A minibinder for an Enterococcus DUF4303 protein

The target was a DUF4303 domain-containing protein from Enterococcus, or possibly one domain of it. Its site combined helices, strands and loops, with aromatic side chains lying among charged ones.

Target sequence: MSSFDIFSQELTEQLPAVIEEILSIPSENRVYSIAFITTDDFYGFYVSFDYDTVDNPHNIWEHFEWKHAIYPSFLYQTLVDIVEASTIDFTRTSDEKWAFAEQLMVLLNKHIQALSHEVFEKYGYQKENILFFTTMSDGDYMDELLTESAKLFNQSGTFEKYQISLET

Starting design, an 82-residue minibinder: MTEKEIRKKAMKKMQKFIQYIMIYVYQMSPDSLGPKAFEKIQKLREDMIDQFKNGGDPPPFDESYVKEVAEEIVAEIKKENQ

This is the structural model for those sequences.
């Protein structure tokens, strides 16, 4: 079984619990976005989230300032093993590095799409009302990954609708 | 670069160092990476974000500092698990 197959299986088994941990937190405000944040060398993901407030409606581009985060351990071990076994030079921008980022994005998309609506409805949320994305905490791909994943992870038009609401 | 751009760049580096602390905790003591470690790391991250938003100076983030913080977290977790 490849390290990517192992990571995919861990996502199958553990991603629902990650989402439930976030959504179960009592708050006066509603979670509007959940993001999988890695480094520019892909050394693990933390999962950050933000609450819908009028004071900061477009803060997804400043996701690195979000205070709320959890740190699922499987997002560090298996991904780091993949990176350390790779021959890709992650210290430089390259087609191979971008292809690796796309591979992770496609994998995350598969598992986000597979999340049962019941996971969200259990806590009074609708899956369609949460904006999912992935990006880097720093690095050249930060804006590109955010944009591509926000279009890919969500229902068609969700990212555009969110952006329009920020302009008004 | 403007002061705002310098501040944003420093905040992004702080987040990268937080993620590296997680990795070092795992590498030093895999059994230590769990809910107690996550609470300590999240509090550190929250404190650093608050410090930065309030205009404070960031602590120096180099490999020796990151490892020292990870060692302290592992030691605390092992003590708490006694």
């Amino acid at each position: 079984m490849s390290s990517f197959d192992i990571f995919s299986q861990e996502l199958t088994e553990q991603l629902p619990a990650v989402i439930e941990e976030i959504l179960s937190i009592p708050s006066e405000n509603r979670v509007y976005s959940i993001a999988f944040i890695t480094t520019d060398d892909f050394y693990g993901f933390y999962v950050s989230f933000d609450y819908d407030t009028v004071d900061n409606p477009h803060n997804i581009w400043e996701h690195f300032e979000w205070k709320h985060a959890i740190y699922p351990s499987f997002l560090y071990q298996t991904l780091v093993d993949i990176v350390e076994a790779s021959t890709i030079d992650f210290t430089r921008t390259s087609d191979e590095k971008w292809a690796f980022a796309e591979q992770l994005m496609v994998l995350l998309n598969k598992h986000i799409q597979a999340l049962s609506h019941e996971v969200f409805e259990k806590y009074g949320y609708q899956k369609e009302n949460i904006l999912f994305f992935t990006t880097m905490s720093d690095g050249d791909y930060m804006d590109e990954l955010l944009t591509e994943s926000a279009k890919l992870f969500n229902q068609s038009g969700t990212f555009e609708k969110y952006q329009i609401s920020l302009e008004t | 670069m403007t002061e705002k751009e310098i501040r944003k760049k420093a905040m992004k580096k702080m987040q990268k160092f937080i993620q590296y602390i997680m990795i070092y905790v795992y590498q030093m003591s895999p059994d230590s990476l769990g809910p107690k470690a996550f609470e300590k790391i999240q509090k550190l991250r929250e404190d650093m974000i608050d410090q930065f938003k309030n205009g404070g100076d960031p602590p120096p983030f180099d490999e020796s500092y990151v490892k020292e913080v990870a060692e302290e977290i592992v030691a605390e977790i092992k003590k708490e698990n006694q």

The binder's first helix crossed the target's F64, Y43 and Y76, while its second met the stretch from E65 to Y71. All structures and outcomes here are a model's predictions, plausible but unverified by experiment. Substitutions always refer to the binder, and each step was made on the running best and compared with it.

The first step combined K16Q, Y26H and F38T. K16 had formed a salt bridge with the target's D40 and touched D138, Y26 had hydrogen-bonded to Q77, and F38 had rested on Y71. The set was predicted to be neutral, and the starting design stayed. Q16 bonded to the backbone of D138, while H26 and T38 kept their predecessors' partners, so the new bond may have offset those lost.

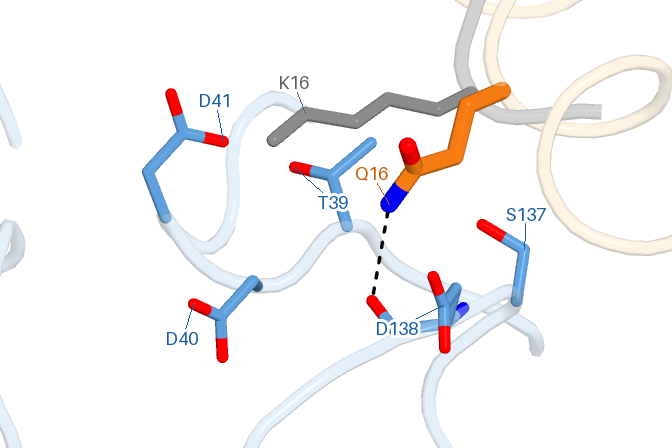
K16Q near the target's D40 and D138, with the old side chain gray, the new one orange and target residues blue. Dashes in these pictures mark polar contacts in a single prediction; the description keeps to bonds found in a majority of the models.

Next came K16F, F38Y and R45Y, replacing the bridge to the target's D40, the ring on Y71 and an arginine bonded to the backbone of W66 and K67. This design was less likely to bind, by the model. It had no reliable placement on the target, perhaps because two polar anchors had given way to bulky rings.

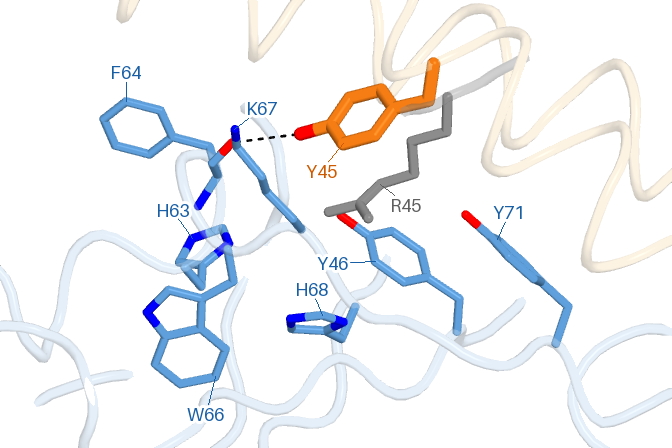
R45Y beside the target's Y46, W66, K67 and Y71.

I18T, F38N and R45H followed. I18 had grazed the target's Y71, F38 had lain against it, and R45 had held the backbone of W66 and K67. The modelled interaction got stronger, making this the running best. T18 and H45 hydrogen-bonded to Y71, and N38 to its backbone. H45 also kept the bond to W66 and packed against the target's Y46, A69 and Y71. A tyrosine offers both a ring and a hydroxyl, and compact polar neighbors probably suited it, though no single substitution could be credited.

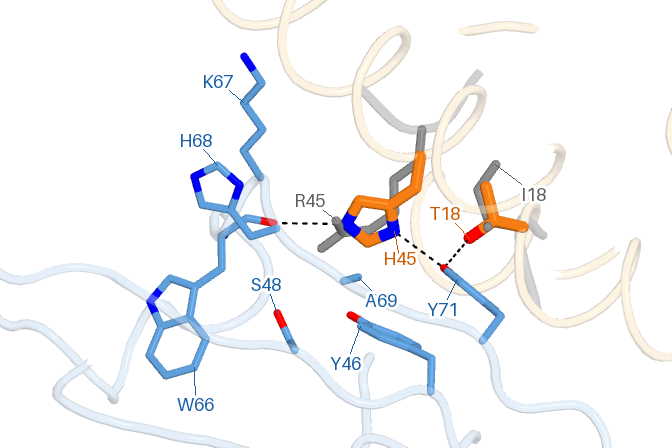
R45H and I18T around the target's Y46, W66, A69 and Y71.

L33F enlarged a binder loop residue that leaned on the target's Q77. It was predicted to be deleterious. The ring lay on S73 and Y76 instead, and the binder's T18 and Y26 lost hydrogen bonds to Y71 and D81, suggesting that the bulk disturbed the wider fit.

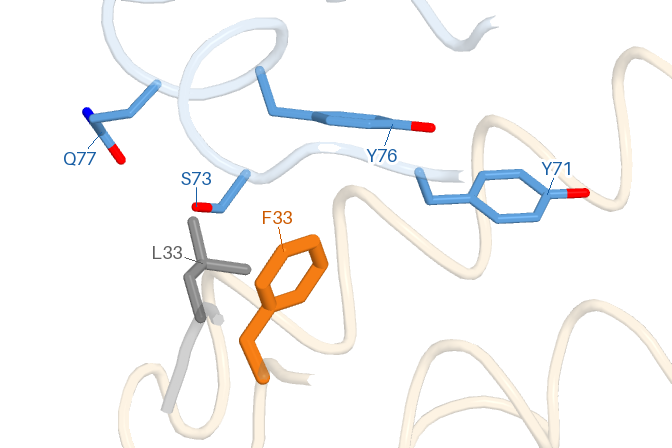
L33F near the target's S73, Y76 and Q77.

In the next step, T18L, Q42I and E46W replaced residues that had, respectively, bonded to the target's Y71, touched I70 and touched K67. The variant scored below the running best. W46 reached K67 and H68, but L18 and I42 made only glancing contact, and the binder's H45 lost much of its packing. The greasier side chains apparently did not repay the loosened hold on Y71.

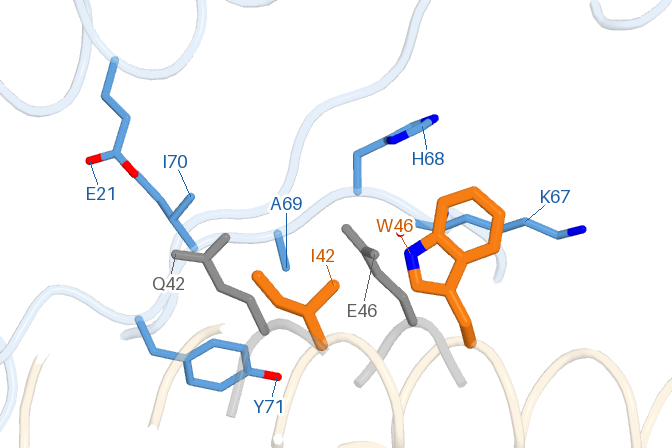
Q42I and E46W along the target's K67, H68, I70 and Y71.

K53L removed a lysine that hydrogen-bonded to the backbone of the target's E65. This was expected to hurt. Leucine, whose side chain cannot make that bond, found no lasting partner, and the binder shifted. The lysine may have pinned this end of the second helix.

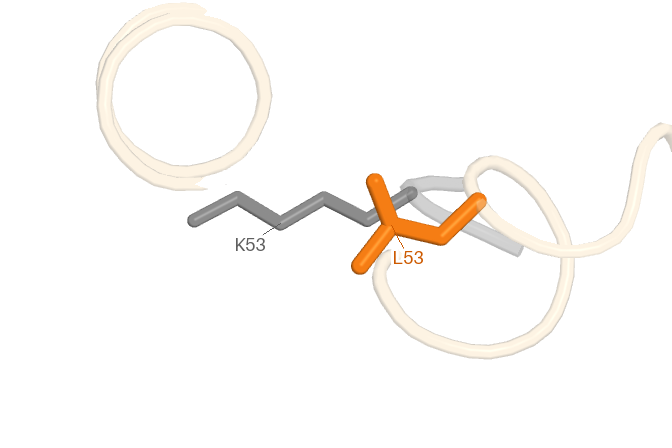
K53L, with the old binder laid onto the new pose and no target residue close enough to draw.

I23V trimmed one carbon from a side chain seated against the target's Y43 and Y76. By the model, the result was far more likely to bind, and it became the running best. Valine kept both contacts and added V80, while the binder's Y26 gained packing on D81 and I49 on E65. The shorter branch probably let the helix settle more snugly into this hydrophobic patch.

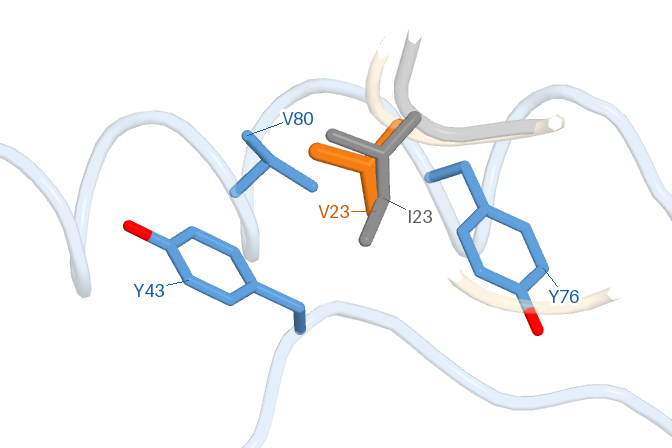
I23V among the target's Y43, Y76 and V80.

K16N, Q19F and H45F were then made together. K16 had paired with the target's D40, Q19 had bonded to S137 and the I37 backbone, and H45 to Y71 and the W66 backbone. The modelled interaction got much weaker. F19 packed broadly, including on Y43, Y46 and Y76, but F45 touched only K67, and N16 hardly reached the target. Added ring contact was seemingly a poor trade for the polar bonds.

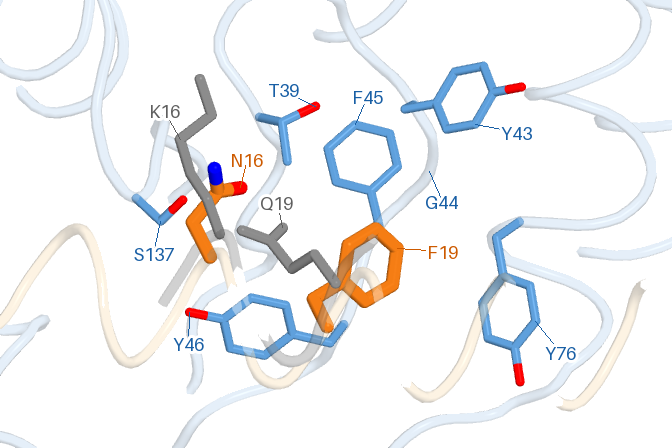
Q19F and K16N near the target's T39, Y43, Y46, Y76 and S137.

I49V shortened a residue packed against the target's E65 and K67. It scored far below the running best. Valine only brushed K67, and the binder's distant Y26 lost contact with V80 and D81. Here the extra carbon was probably needed to span the gap between the proteins.

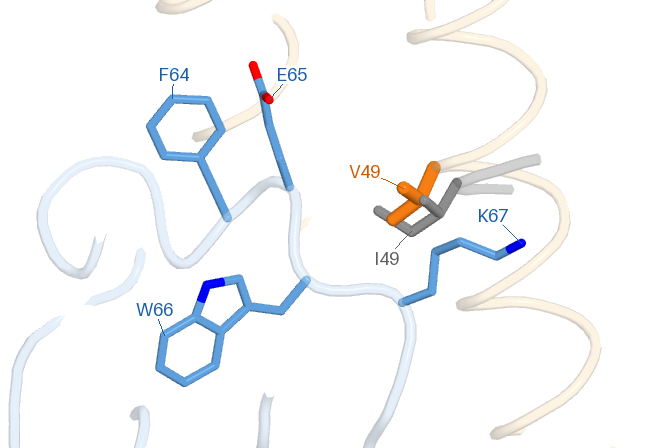
I49V facing the target's E65 and K67.

Of the next substitutions, E39K, I41L and Y65N, only I41L involved a residue in steady contact, with the target's Y71. The combination was predicted to be beneficial and was carried forward. L41 stayed on Y71, K39 and N65 made no steady contact, and the binder's N38 and Q42 gained hydrogen bonds to the target's E21. Leucine's shape or the added positive charge may have helped, but the contacts did not settle which.

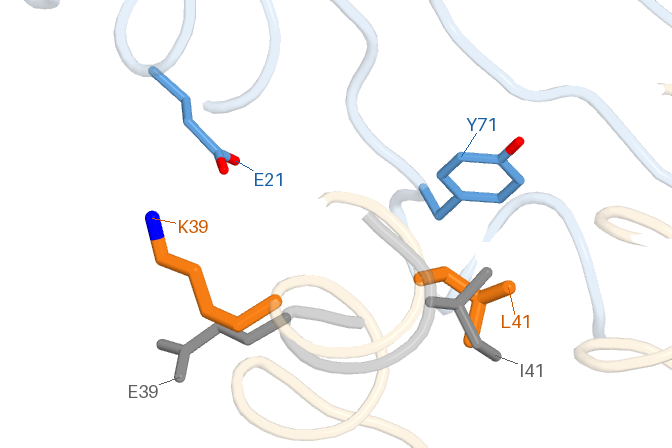
I41L and E39K, with the target's E21 and Y71.

Y26F, P35E and K53R came next. Y26 had packed on the target's Y76, Q77, V80 and D81 and hydrogen-bonded to D81, P35 had no steady partner, and K53 had bonded to and packed on E65. The design was far less likely to bind, by the model. F26 moved to S73 and Y76, E35 remained out of contact, and R53 kept the backbone bond without the packing. Loosening at both ends of the interface may have added up.

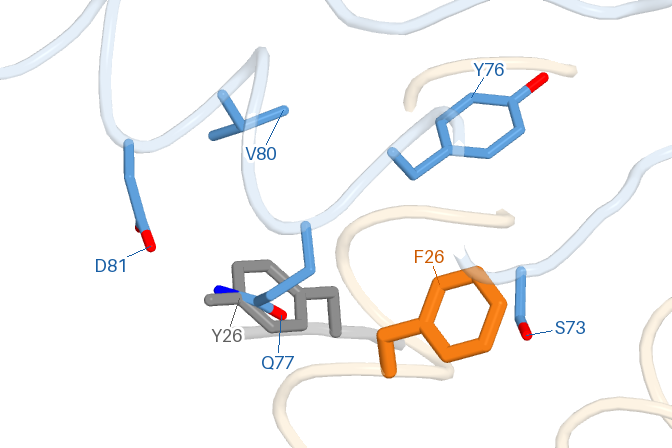
Y26F beside the target's S73, Y76, Q77, V80 and D81.

Y26F was then made alone, deleting just the hydroxyl that bonded to the target's D81. The modelled interaction got weaker, though less so than with all three substitutions. The ring again moved toward S73, and the binder's Q27 and L33 lost contacts. The hydroxyl probably kept this large ring in place.

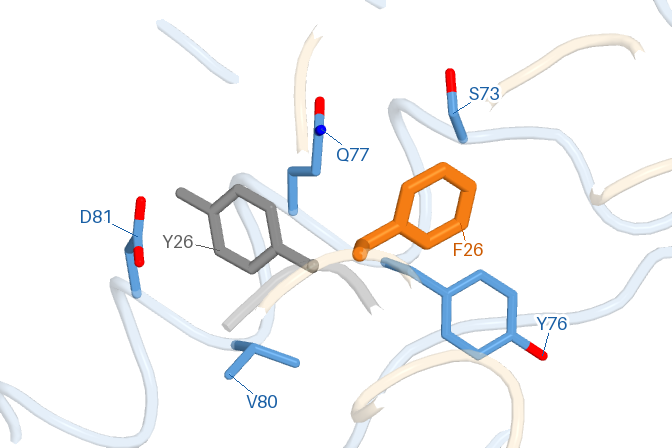
Y26F alone, with the target's S73, Y76, Q77 and D81.

L41Q put an amide where leucine had lain against the target's Y71. It was expected to hurt badly. The model could no longer place the binder with confidence. Since isoleucine and leucine had both served here, the position likely needed a hydrophobic side chain, for the tyrosine ring or for the binder's own packing.

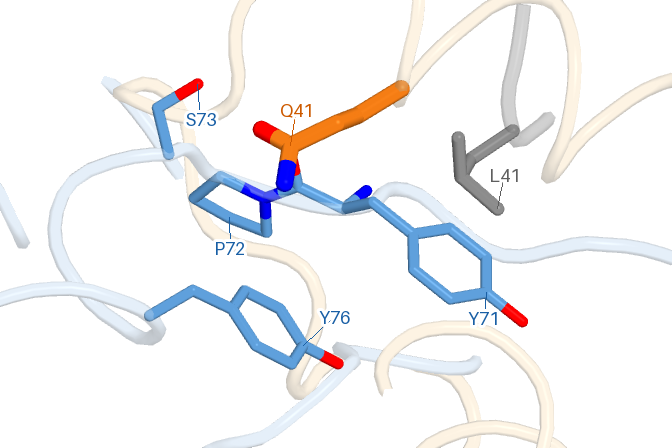
L41Q laid onto the earlier design's pose, near the target's Y71, P72, S73 and Y76.

Another step joined Q19H, Y26F and G34L. Q19 had bonded to the target's Y76, S137 and the backbone of T38 and Y46, Y26 to D81, and the G34 backbone to S73. The variant scored below the running best. H19 retained its packing but bonded only to Y76, F26 slid toward Y71, and L34 merely touched S73. Y26F had been unfavorable alone, so the others' share was unclear.

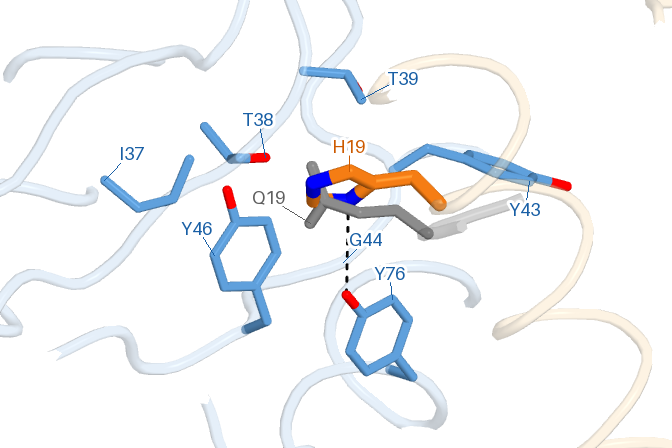
Q19H among the target's T38, T39, Y46 and Y76.

Q19N, Q27K and N38S altered the same glutamine, another that bonded to the target's E84, and an asparagine bonded to E21 and the Y71 backbone. The modelled interaction was about as strong as before, and the running best stayed. N19 bonded to Y76 and the I37 backbone, K27 formed a salt bridge with E84, and S38 kept the Y71 backbone bond. Staying polar probably preserved enough of each role.

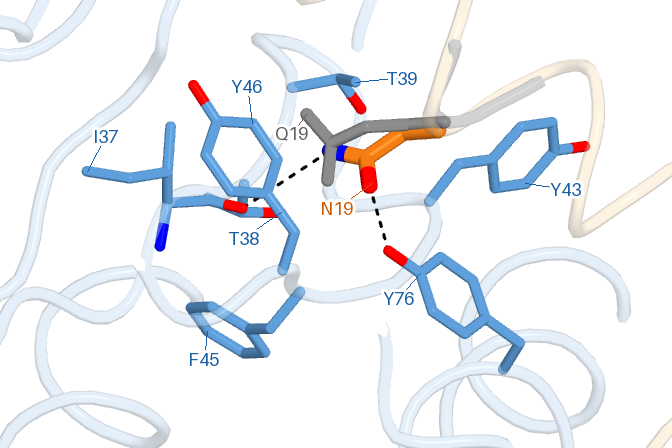
Q19N near the target's I37, T39 and Y76.

N38L exchanged that asparagine, with its bonds to the target's E21 and Y71 backbone, for a similarly sized hydrocarbon. The prediction was strongly deleterious. Leucine scarcely touched Y71, and the binder's T18 lost its bond there too. Phenylalanine had packed here in the starting design, but in this arrangement hydrogen bonding seemed to matter.

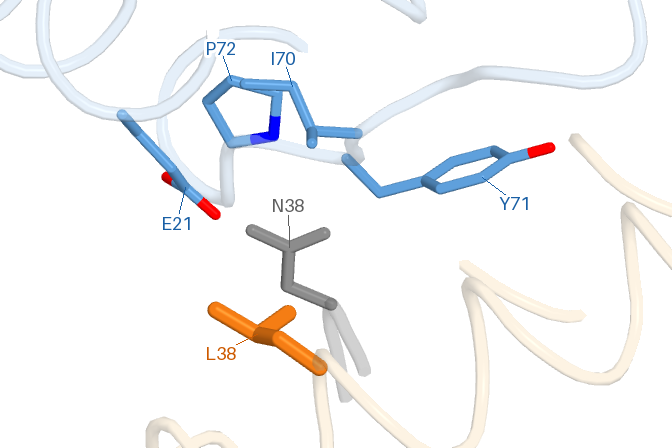
N38L beside the target's E21 and Y71.

K13D, M22T and Q42L followed. K13 had lain at the edge of contact with the target's D138, M22 had packed on Y71 and Y76, and Q42 had bonded to E21 and touched I70. The modelled interaction weakened sharply. D13 put a negative charge near D138, T22 still touched both tyrosines, and L42 packed on A69 without the E21 bond. Repulsion and the lost bond were both plausible causes.

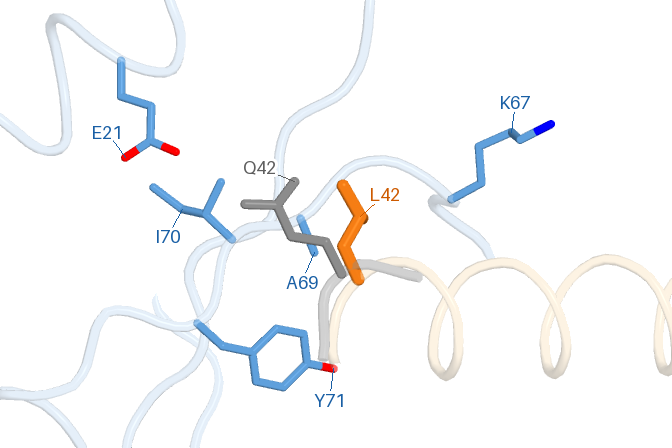
Q42L near the target's E21, A69 and I70.

Y26S, L33M and D50L replaced the tyrosine bonded to the target's D81, the leucine on S73 and Q77, and an aspartate salt-bridged to K67. The result scored about level with the running best and was not adopted. S26 made only faint contact, M33 touched S73, and L50 packed on K67. The contacts did not explain this tolerance. A small serine may be less disruptive than an untethered ring, or the other substitutions may have compensated.

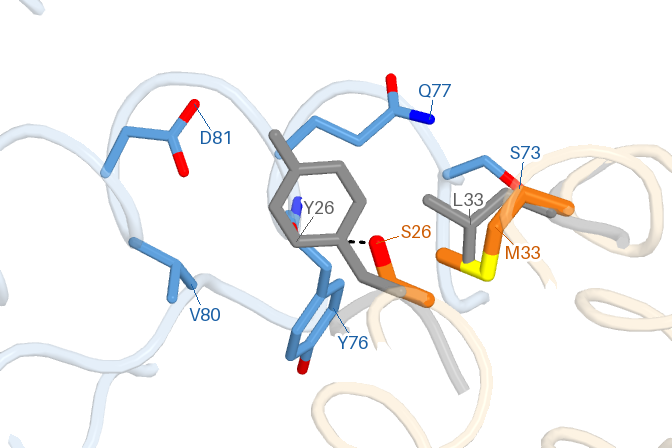
Y26S and L33M along the target's S73, Y76, Q77 and D81.

The best design overall carried I18T, I23V, F38N, E39K, I41L, R45H and Y65N. It had a confidently predicted interface and, by the model, was far more likely to bind than the start.

Final design: MTEKEIRKKAMKKMQKFTQYIMVYVYQMSPDSLGPKANKKLQKLHEDMIDQFKNGGDPPPFDESNVKEVAEEIVAEIKKENQ

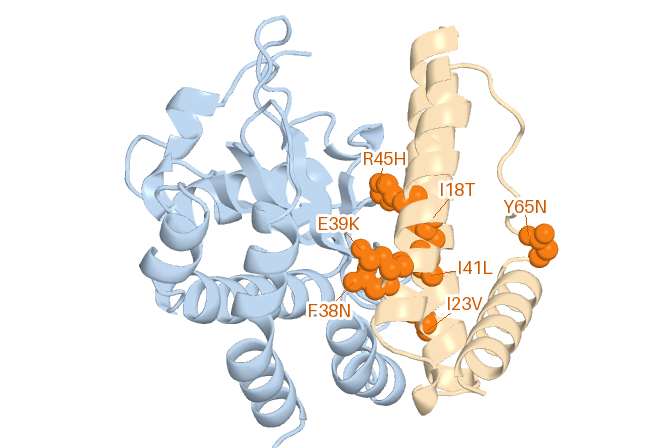
The final complex, with the target pale blue, the binder pale orange and side chains that differ from the start as orange spheres.

The predictions favored a binder that surrounds the target's Y71 with compact polar side chains at 18, 38 and 45 and hydrophobic ones at 22 and 41, with amides at 38 and 42 reaching E21. Size mattered locally: valine at 23 suited the target's Y43, Y76 and V80, whereas 49 needed isoleucine's reach to E65 and K67. The preferred designs also kept a polar amide at 19 and a lysine at 53 for the target's backbone. At 26, tyrosine was favored over phenylalanine, although histidine and serine were tolerated in combinations. The changes to avoid, by the model, were a bulky ring at 33, glutamine at 41, leucine at 38 or 53, and more generally hydrophobic replacements for side chains that hydrogen-bond to the target.